Interviewer: The target is a putative NAD(P)H nitroreductase: MPSPIIDFLLTRNSAPIPELRAPAPSDSEIETMLRAATRVPDHGRLEPWRFILYRGDARIEIGNKLAELAERREGPLPEGRRNQELARFSRAPLVIGVVSSPKENPKIPQWEMFLSGGMAAMNLMTAANALGYGTNMITNWYSDVEEGRALLGLAPHERVVGFIHIGSYEGTAPERPRPDVAKLHSDYTGPWEG

The starting design is a 90-residue minibinder: MSYKNKFAETDDGKEFIKKAKDMSAKEILEKIKEMKPKIYAGDGDEDDLFDLLMAVGKELSDEKAKEAIKEAEKSGSRSLAYAAQGLLSG

Computed backbone of the complex, before any changes:
């Protein structure tokens, strides 16, 4: 009989962000999610990640700032596009930014620290789902722009792993194409021949 | 090149854009409902649907776009109501 964890891993799906509703996870549930998120491989136990909670009125303020930044970069926006920017962080009742916050270390390369952030993001979503919440992790143009990262509270050396949108969800998430695993593995047969 | 309009280049997306000026607000809403699962099947999300609807909105008067948005709000689906905002071209 497969374990509940295996069943979850084989069936999990992202919820549509606009369908994520109040209530958001409680403060104690968020603490549980973050404890799960930080129980991941972390070479040297450097803790090279942190989490920014975007909730309440801050989500509206961020939308205003994103729309203004986009207008500075692109010129006047069509009303629909401006509305898209306004809504990015307020569509769900909670957004958690997973931030790669690498440390200098003579033995441990920073790319491993970023991978640890990816593991933390996946565990965070898994924990939220286990608590009964829908999740959806995305990025967009504001993650790739220095001013966007600063606006969202990242330091210059930090990078976005993802923004996890979280809320109550009662629907069935639409299915997505899944990889053909048969094409993704092989037995080791020796060094790469070129 | 922008991923924002990849679905605008599909046969279904092109047909929607081409026919939009001749649709009623209710017909536009029904087409949005039809496109949503197709975009998800094509490895898209709500932002891709939103971006398609920005292209569709260029074919609509502001009055028609606002009517379609109201129809989407009446549906009770927040996903459809959100996506329909993309129709506003002003």
């Amino acid at each position: 009989m497969p374990s509940p964890i295996i069943d979850f891993l084989l069936t999990r799906n992202s919820a549509p962000i606009p369908e994520l509703r109040a209530p958001a996870p409680s403060d104690s549930e968020i603490e549980t999610m973050l404890r799960a998120a930080t129980r991941v491989p972390d070479h040297g136990r450097l803790e090279p990640w942190r989490f920014i909670l975007y909730r309440g009125d801050a989500r509206i303020e961020i939308g205003n700032k994103l729309a203004e930044l986009a207008e500075r970069r692109e010129g006047p926006l069509p009303e629909g596009r401006r509305n898209q920017e306004l809504a990015r962080f307020s569509r769900a009742p909670l957004v958690i930014g997973v931030v790669s916050s690498p440390k200098e270390n003579p033995k441990i390369p920073q790319w491993e620290m970023f991978l640890s952030g990816g593991m933390a993001a996946m565990n965070l979503m898994t924990a939220a789902n286990a608590l009964g919440y829908g999740t959806n992790m995305i990025t967009n143009w504001y993650s790739d722009v220095e001013e966007g990262r600063a606006l969202l509270g990242l330091a210059p050396h930090e990078r976005v792993v993802g923004f996890i949108h979280i809320g109550s969800y009662e629907g069935t998430a639409p299915e997505r194409p899944r990889p053909d695993v048969a094409k993704l593995h092989s037995d080791y047969t020796g060094p790469w021949e070129g | 090149m922008s991923y924002k309009n990849k679905f605008a280049e599909t046969d279904d997306g092109k047909e929607f854009i081409k026919k939009a000026k001749d649709m009623s607000a209710k017909e536009i809403l029904e087409k949005i409902k039809e496109m949503k699962p197709k975009i998800y099947a094509g490895d898209g999300d709500e932002d891709d649907l939103f971006d398609l609807l920005m292209a569709v909105g260029k074919e609509l008067s502001d009055e028609k776009a606002k009517e379609a948005i109201k129809e989407a709000e009446k549906s009770g689906s927040r996903s459809l109501a959100y996506a329909a905002q993309g129709l506003l071209s002003g």

How does it sit?

Designer: Every structure and effect here comes from computational prediction, not measurement. Binder helices 3 and 5 form most of the interface. On helix 3, F50 lies against target G80 and Q84, and D47 forms a salt bridge with target R91. On helix 5, R78, S79 and Y82 meet the target's P18 to R21 stretch. The binder loop carrying D43 and G44 holds target R176.

Interviewer: What verdict would you give Y82N/S89L?

Designer: Unfavourable; predicted binding drops sharply. Binder Y82 rests on target P18 and hydrogen-bonds to target R91, while loop residue S89 only grazes the target. The candidate cannot be placed reliably. Losing the aromatic ring is a plausible cause, though neither substitution is isolated.

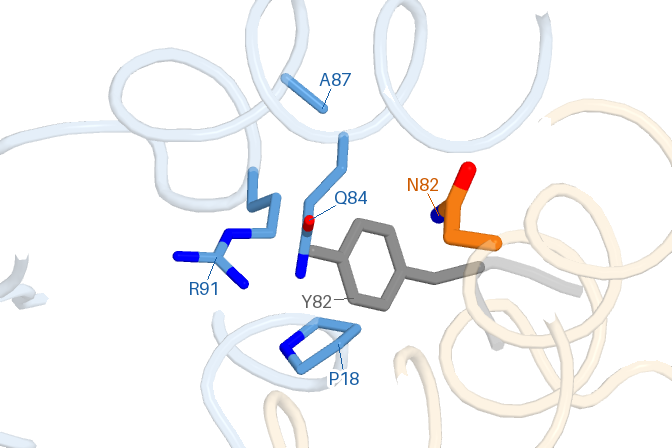
Y82N overlaid on the earlier pose, with the old side chain gray, the new one orange, and target P18, Q84, A87 and R91 blue. Only one of the repeated predictions is pictured each time, with dashes for its possible hydrogen bonds; some don't hold up in repeat predictions, and the text doesn't count them.

Interviewer: Does G90K improve, impair or maintain binding?

Designer: It likely improves it greatly, and becomes the current lead. The terminal lysine only brushes target P78 and E79, much as glycine does. Elsewhere, binder Y82 gains packing and a hydrogen bond with target Q84. Attraction to the acidic target E79 might help, but no salt bridge appears.

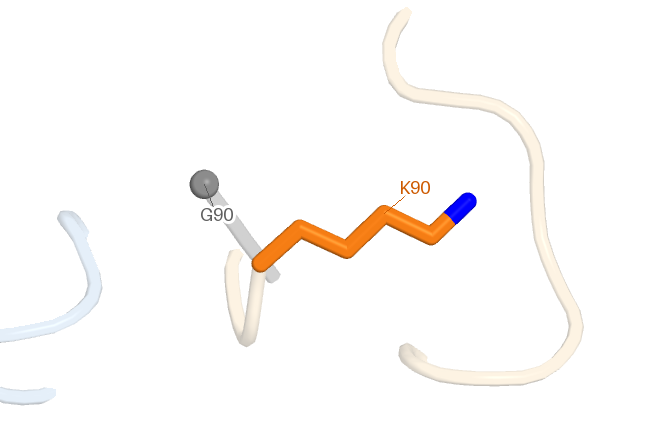
G90K, with the old binder overlaid on the new pose and no target residue near enough to draw.

Interviewer: What's the binding verdict on E46Q/Y82V?

Designer: Unfavourable: much weaker predicted binding. In the lead, binder E46 hydrogen-bonds to the backbone of target I17, and Y82 to target Q84 and R91. No dependable arrangement emerges for the candidate. Valine lacks tyrosine's reach and hydroxyl, though E46Q may share the blame.

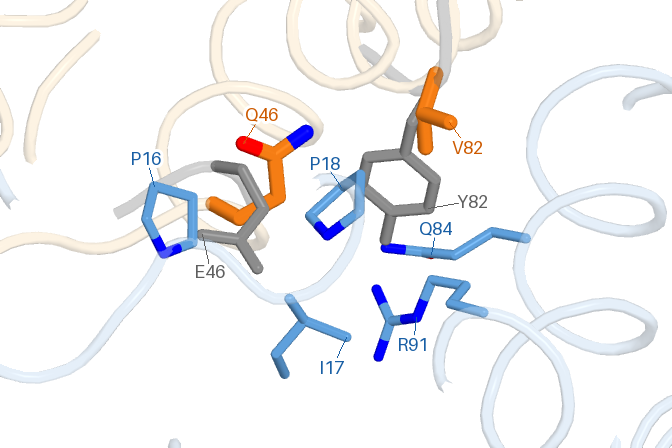
E46Q/Y82V beside target P16, I17, P18, Q84 and R91.

Interviewer: Give me a call on G42A/M54D: keep, cut or indifferent?

Designer: Keep; modelled binding improves, making this the current lead. M54, on helix 3, touches target P78, whereas aspartate finds no lasting partner. Position 42, on helix 2, has none before or after. Binder D43 gains a backbone hydrogen bond to target R176, so the benefit may be indirect.

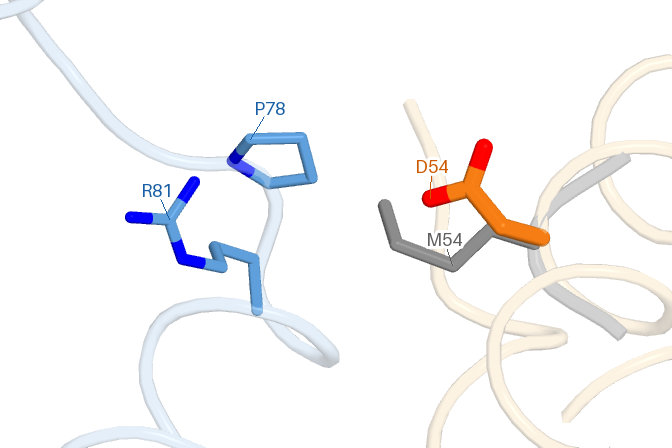
M54D beside target P78 and R81.

Interviewer: How would you judge F50N/S77V?

Designer: Unfavourable; computed binding falls steeply. Asparagine hardly reaches target Q84, where phenylalanine covers both it and G80. Binder loop position 77 only skims target E19 either way, so lost ring packing seems the likelier cause.

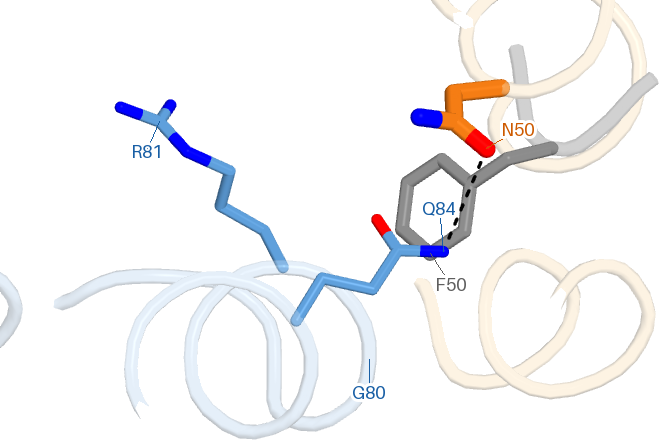
F50N beside target G80, R81 and Q84.

Interviewer: What's your estimate for G44I/D47I?

Designer: It likely impairs binding severely. Binder G44 loses its backbone hydrogen bond to target R176, and D47 its salt bridge to target R91. Isoleucine cannot replace that charge, and its branching may suit the loop poorly.

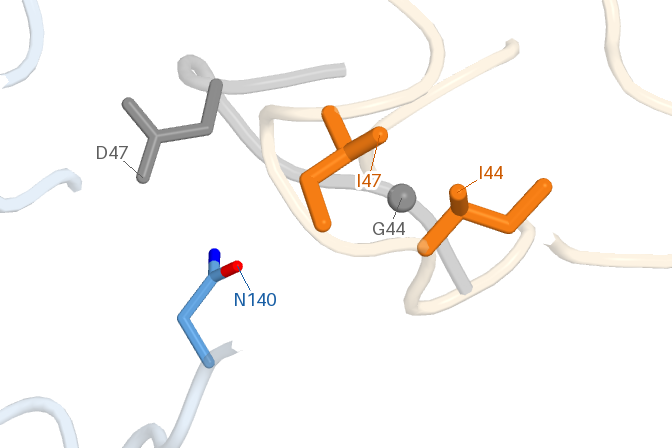
G44I/D47I near target N140, with the old binder overlaid on the new pose.

Interviewer: And the verdict on F50Q?

Designer: Unfavourable: far weaker binding is predicted. Glutamine hydrogen-bonds to target Q84 but leaves target G80, and binder Y82 loses its own hold on Q84. This single substitution suggests that a new hydrogen bond cannot replace a flat, nonpolar ring lying over glycine's exposed backbone.

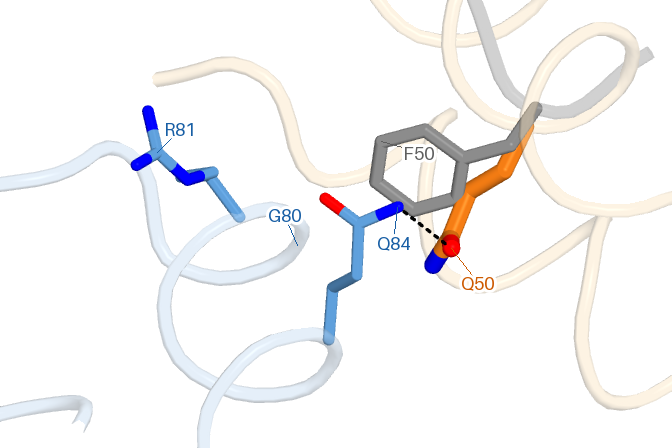
F50Q beside target G80, R81 and Q84.

Interviewer: Y3G/F50L: keep, cut or indifferent?

Designer: Cut; predicted binding worsens. Binder loop position 3 has no stable contact either way. Leucine stays against target Q84 but loses target G80. The penalty is milder than with glutamine, perhaps because leucine preserves some nonpolar packing.

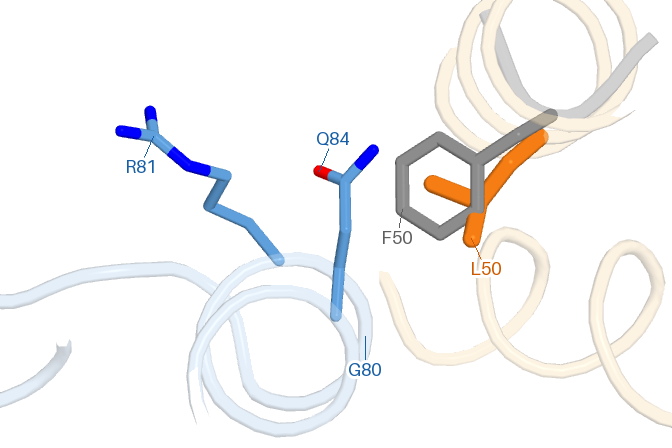
F50L beside target G80, R81 and Q84.

Interviewer: What verdict does A41Q/E46D get?

Designer: Neutral; computed binding is about flat, and the lead stays. Position 41, on helix 2, remains at the fringe near target P177. The shorter D46 gives up the hydrogen bond to target I17's backbone, which suggests that bond is dispensable.

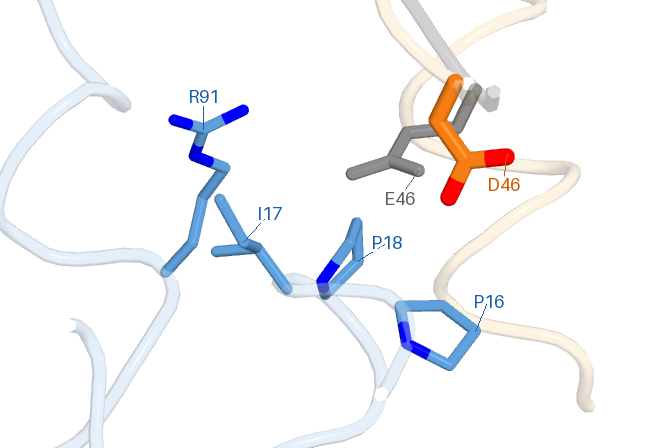
E46D beside target P16, I17, P18 and R91.

Interviewer: Would D43G/S79T improve, impair or maintain binding?

Designer: It likely improves it, giving a new lead. Glycine gives up the salt bridge to target R176 but keeps the backbone hydrogen bond. Threonine preserves serine's hydrogen bonds to target E19. The contacts don't explain the gain, and neither substitution can take sole credit.

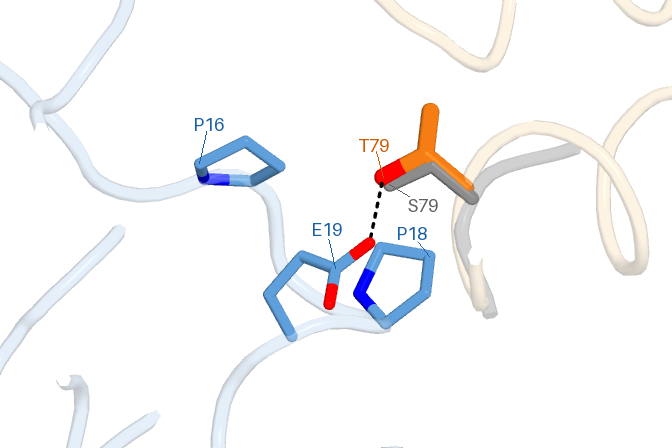
S79T beside target P16, P18 and E19.

Interviewer: What's the binding verdict on G43E/R78K?

Designer: Unfavourable: weaker modelled binding. Binder E43 touches target P177 but loses the backbone bond to target R176, perhaps through a changed loop shape. Lysine keeps arginine's contacts with target P18 and E19 but no longer lies against target R21. Either loss could matter.

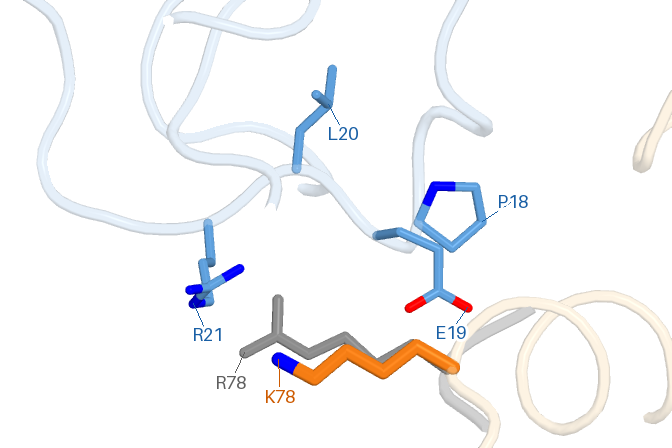
R78K beside target P18, E19, L20 and R21.

Interviewer: Your call on G43E/F50E?

Designer: Cut; binding is expected to worsen greatly. Binder position 43 lets go of target R176, position 50 leaves target G80, and D47 loses its salt bridge to target R91, which pairs with binder E46 instead. A charged group probably suits the phenylalanine's site poorly, although the loop changes too.

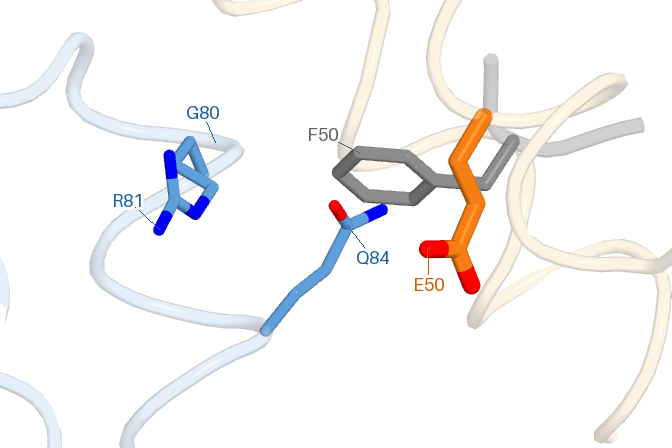
F50E beside target G80, R81 and Q84.

Interviewer: How do you judge E46F/F50H?

Designer: Unfavourable; predicted binding goes down a long way. Binder F46 lies against target I17, P18 and R91 without glutamate's hydrogen bond. Histidine hydrogen-bonds to target Q84 and the G80 backbone, while binder Y82 loses its packing against Q84. A polar ring may be a poor substitute, but the two effects aren't separable.

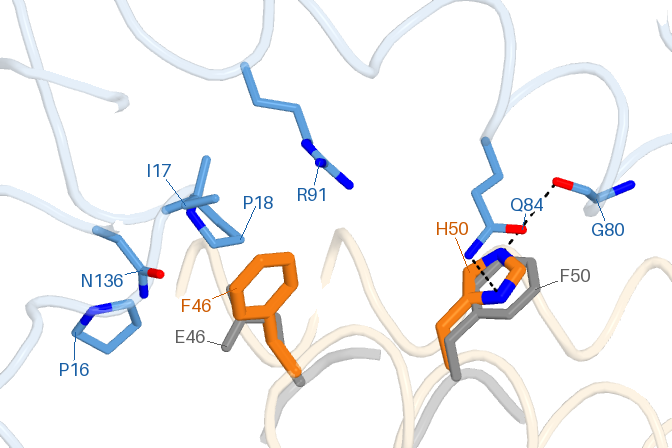
E46F/F50H among target P16, I17, P18, G80, Q84 and R91.

Interviewer: What do you estimate for R78Y/K90E?

Designer: It likely impairs binding badly. Tyrosine hydrogen-bonds to target R21 and removes a like-charge pairing, but loses arginine's backbone bond to target E19. Binder E90 gains a backbone bond with target E79, yet brings a negative charge near that acid. Repulsion is possible, though the contacts don't explain so large a drop.

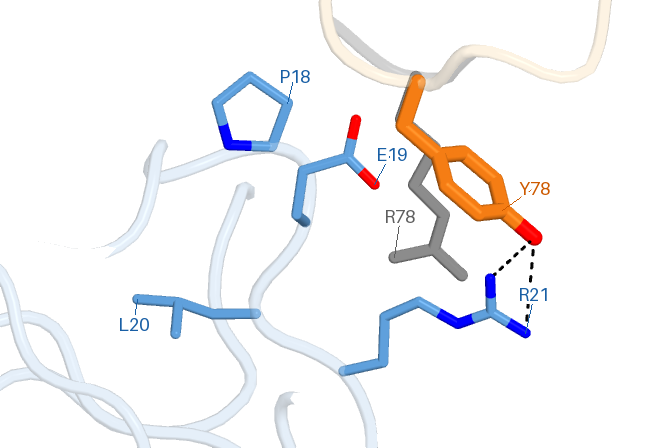
R78Y beside target P18, E19, L20 and R21.

Interviewer: What's the verdict on F50Y/R78L?

Designer: Unfavourable: much weaker computed binding, with no trustworthy placement to inspect. The added hydroxyl might crowd target G80 and Q84, or leucine might lack arginine's reach along target P18 and R21.

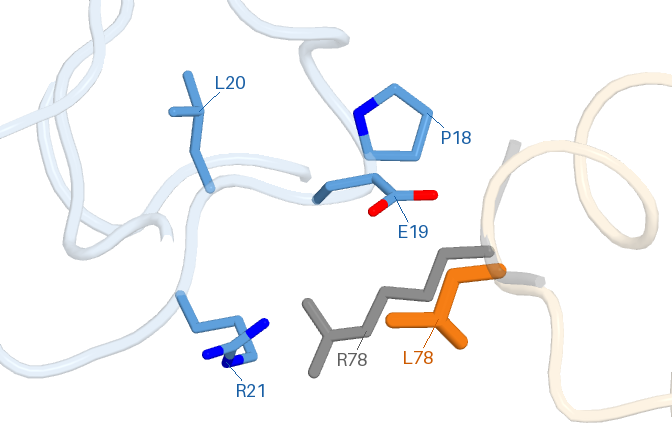
R78L beside target P18, E19, L20 and R21.

Interviewer: Keep, cut or indifferent on Y82D?

Designer: Cut; predicted binding worsens sharply. Aspartate still touches target P18 and forms a salt bridge with target R91, but abandons target Q84. Binder Y40 and G43 also lose their contacts with target P174 and R176. Complementary charge apparently cannot replace tyrosine's broad ring and reach.

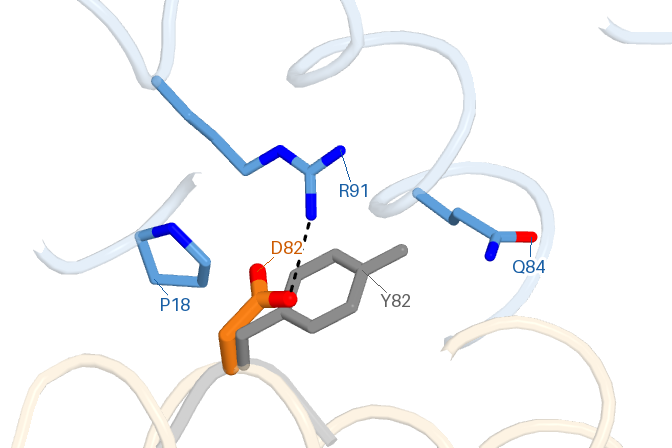
Y82D beside target P18, Q84 and R91.

Interviewer: Which candidate ranks highest overall?

Designer: The one carrying G42A/D43G/M54D/S79T/G90K, which has a confidently modelled interface and is predicted to bind far better than the start: MSYKNKFAETDDGKEFIKKAKDMSAKEILEKIKEMKPKIYAAGGDEDDLFDLLDAVGKELSDEKAKEAIKEAEKSGSRTLAYAAQGLLSK

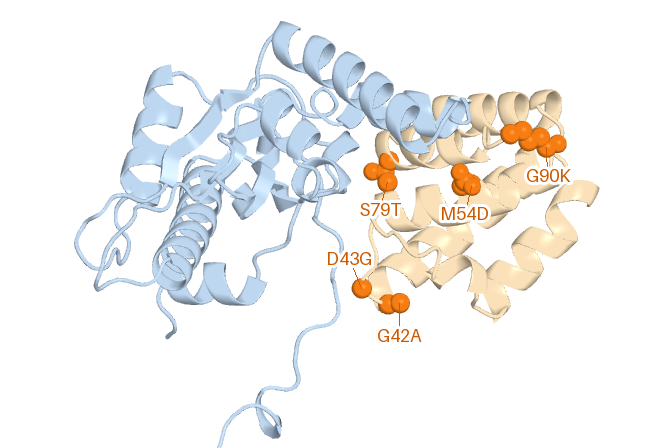
The final complex, with the target pale blue, the binder pale orange, and side chains differing from the start as orange spheres.

Interviewer: What does this target want from a binder?

Designer: The predictions favour two aromatic anchors: phenylalanine at binder position 50, over target G80 and Q84, and tyrosine at 82, spanning target P18, Q84 and R91. They also favour lysine over glycine at 90, despite its light contact.

Evidence for the rest comes from paired substitutions. It points to an acid at 47 for target R91, glycines at 43 and 44 offering backbone to target R176, arginine at 78 along target P18 and R21, and a small hydroxyl side chain at 79 for target E19. Position 46 tolerates a shorter acid.

The predictions argue against glutamate at 43 or 90, with the same caveat, and most clearly against trading either aromatic anchor for a smaller or more polar side chain, even one that adds a hydrogen bond or salt bridge.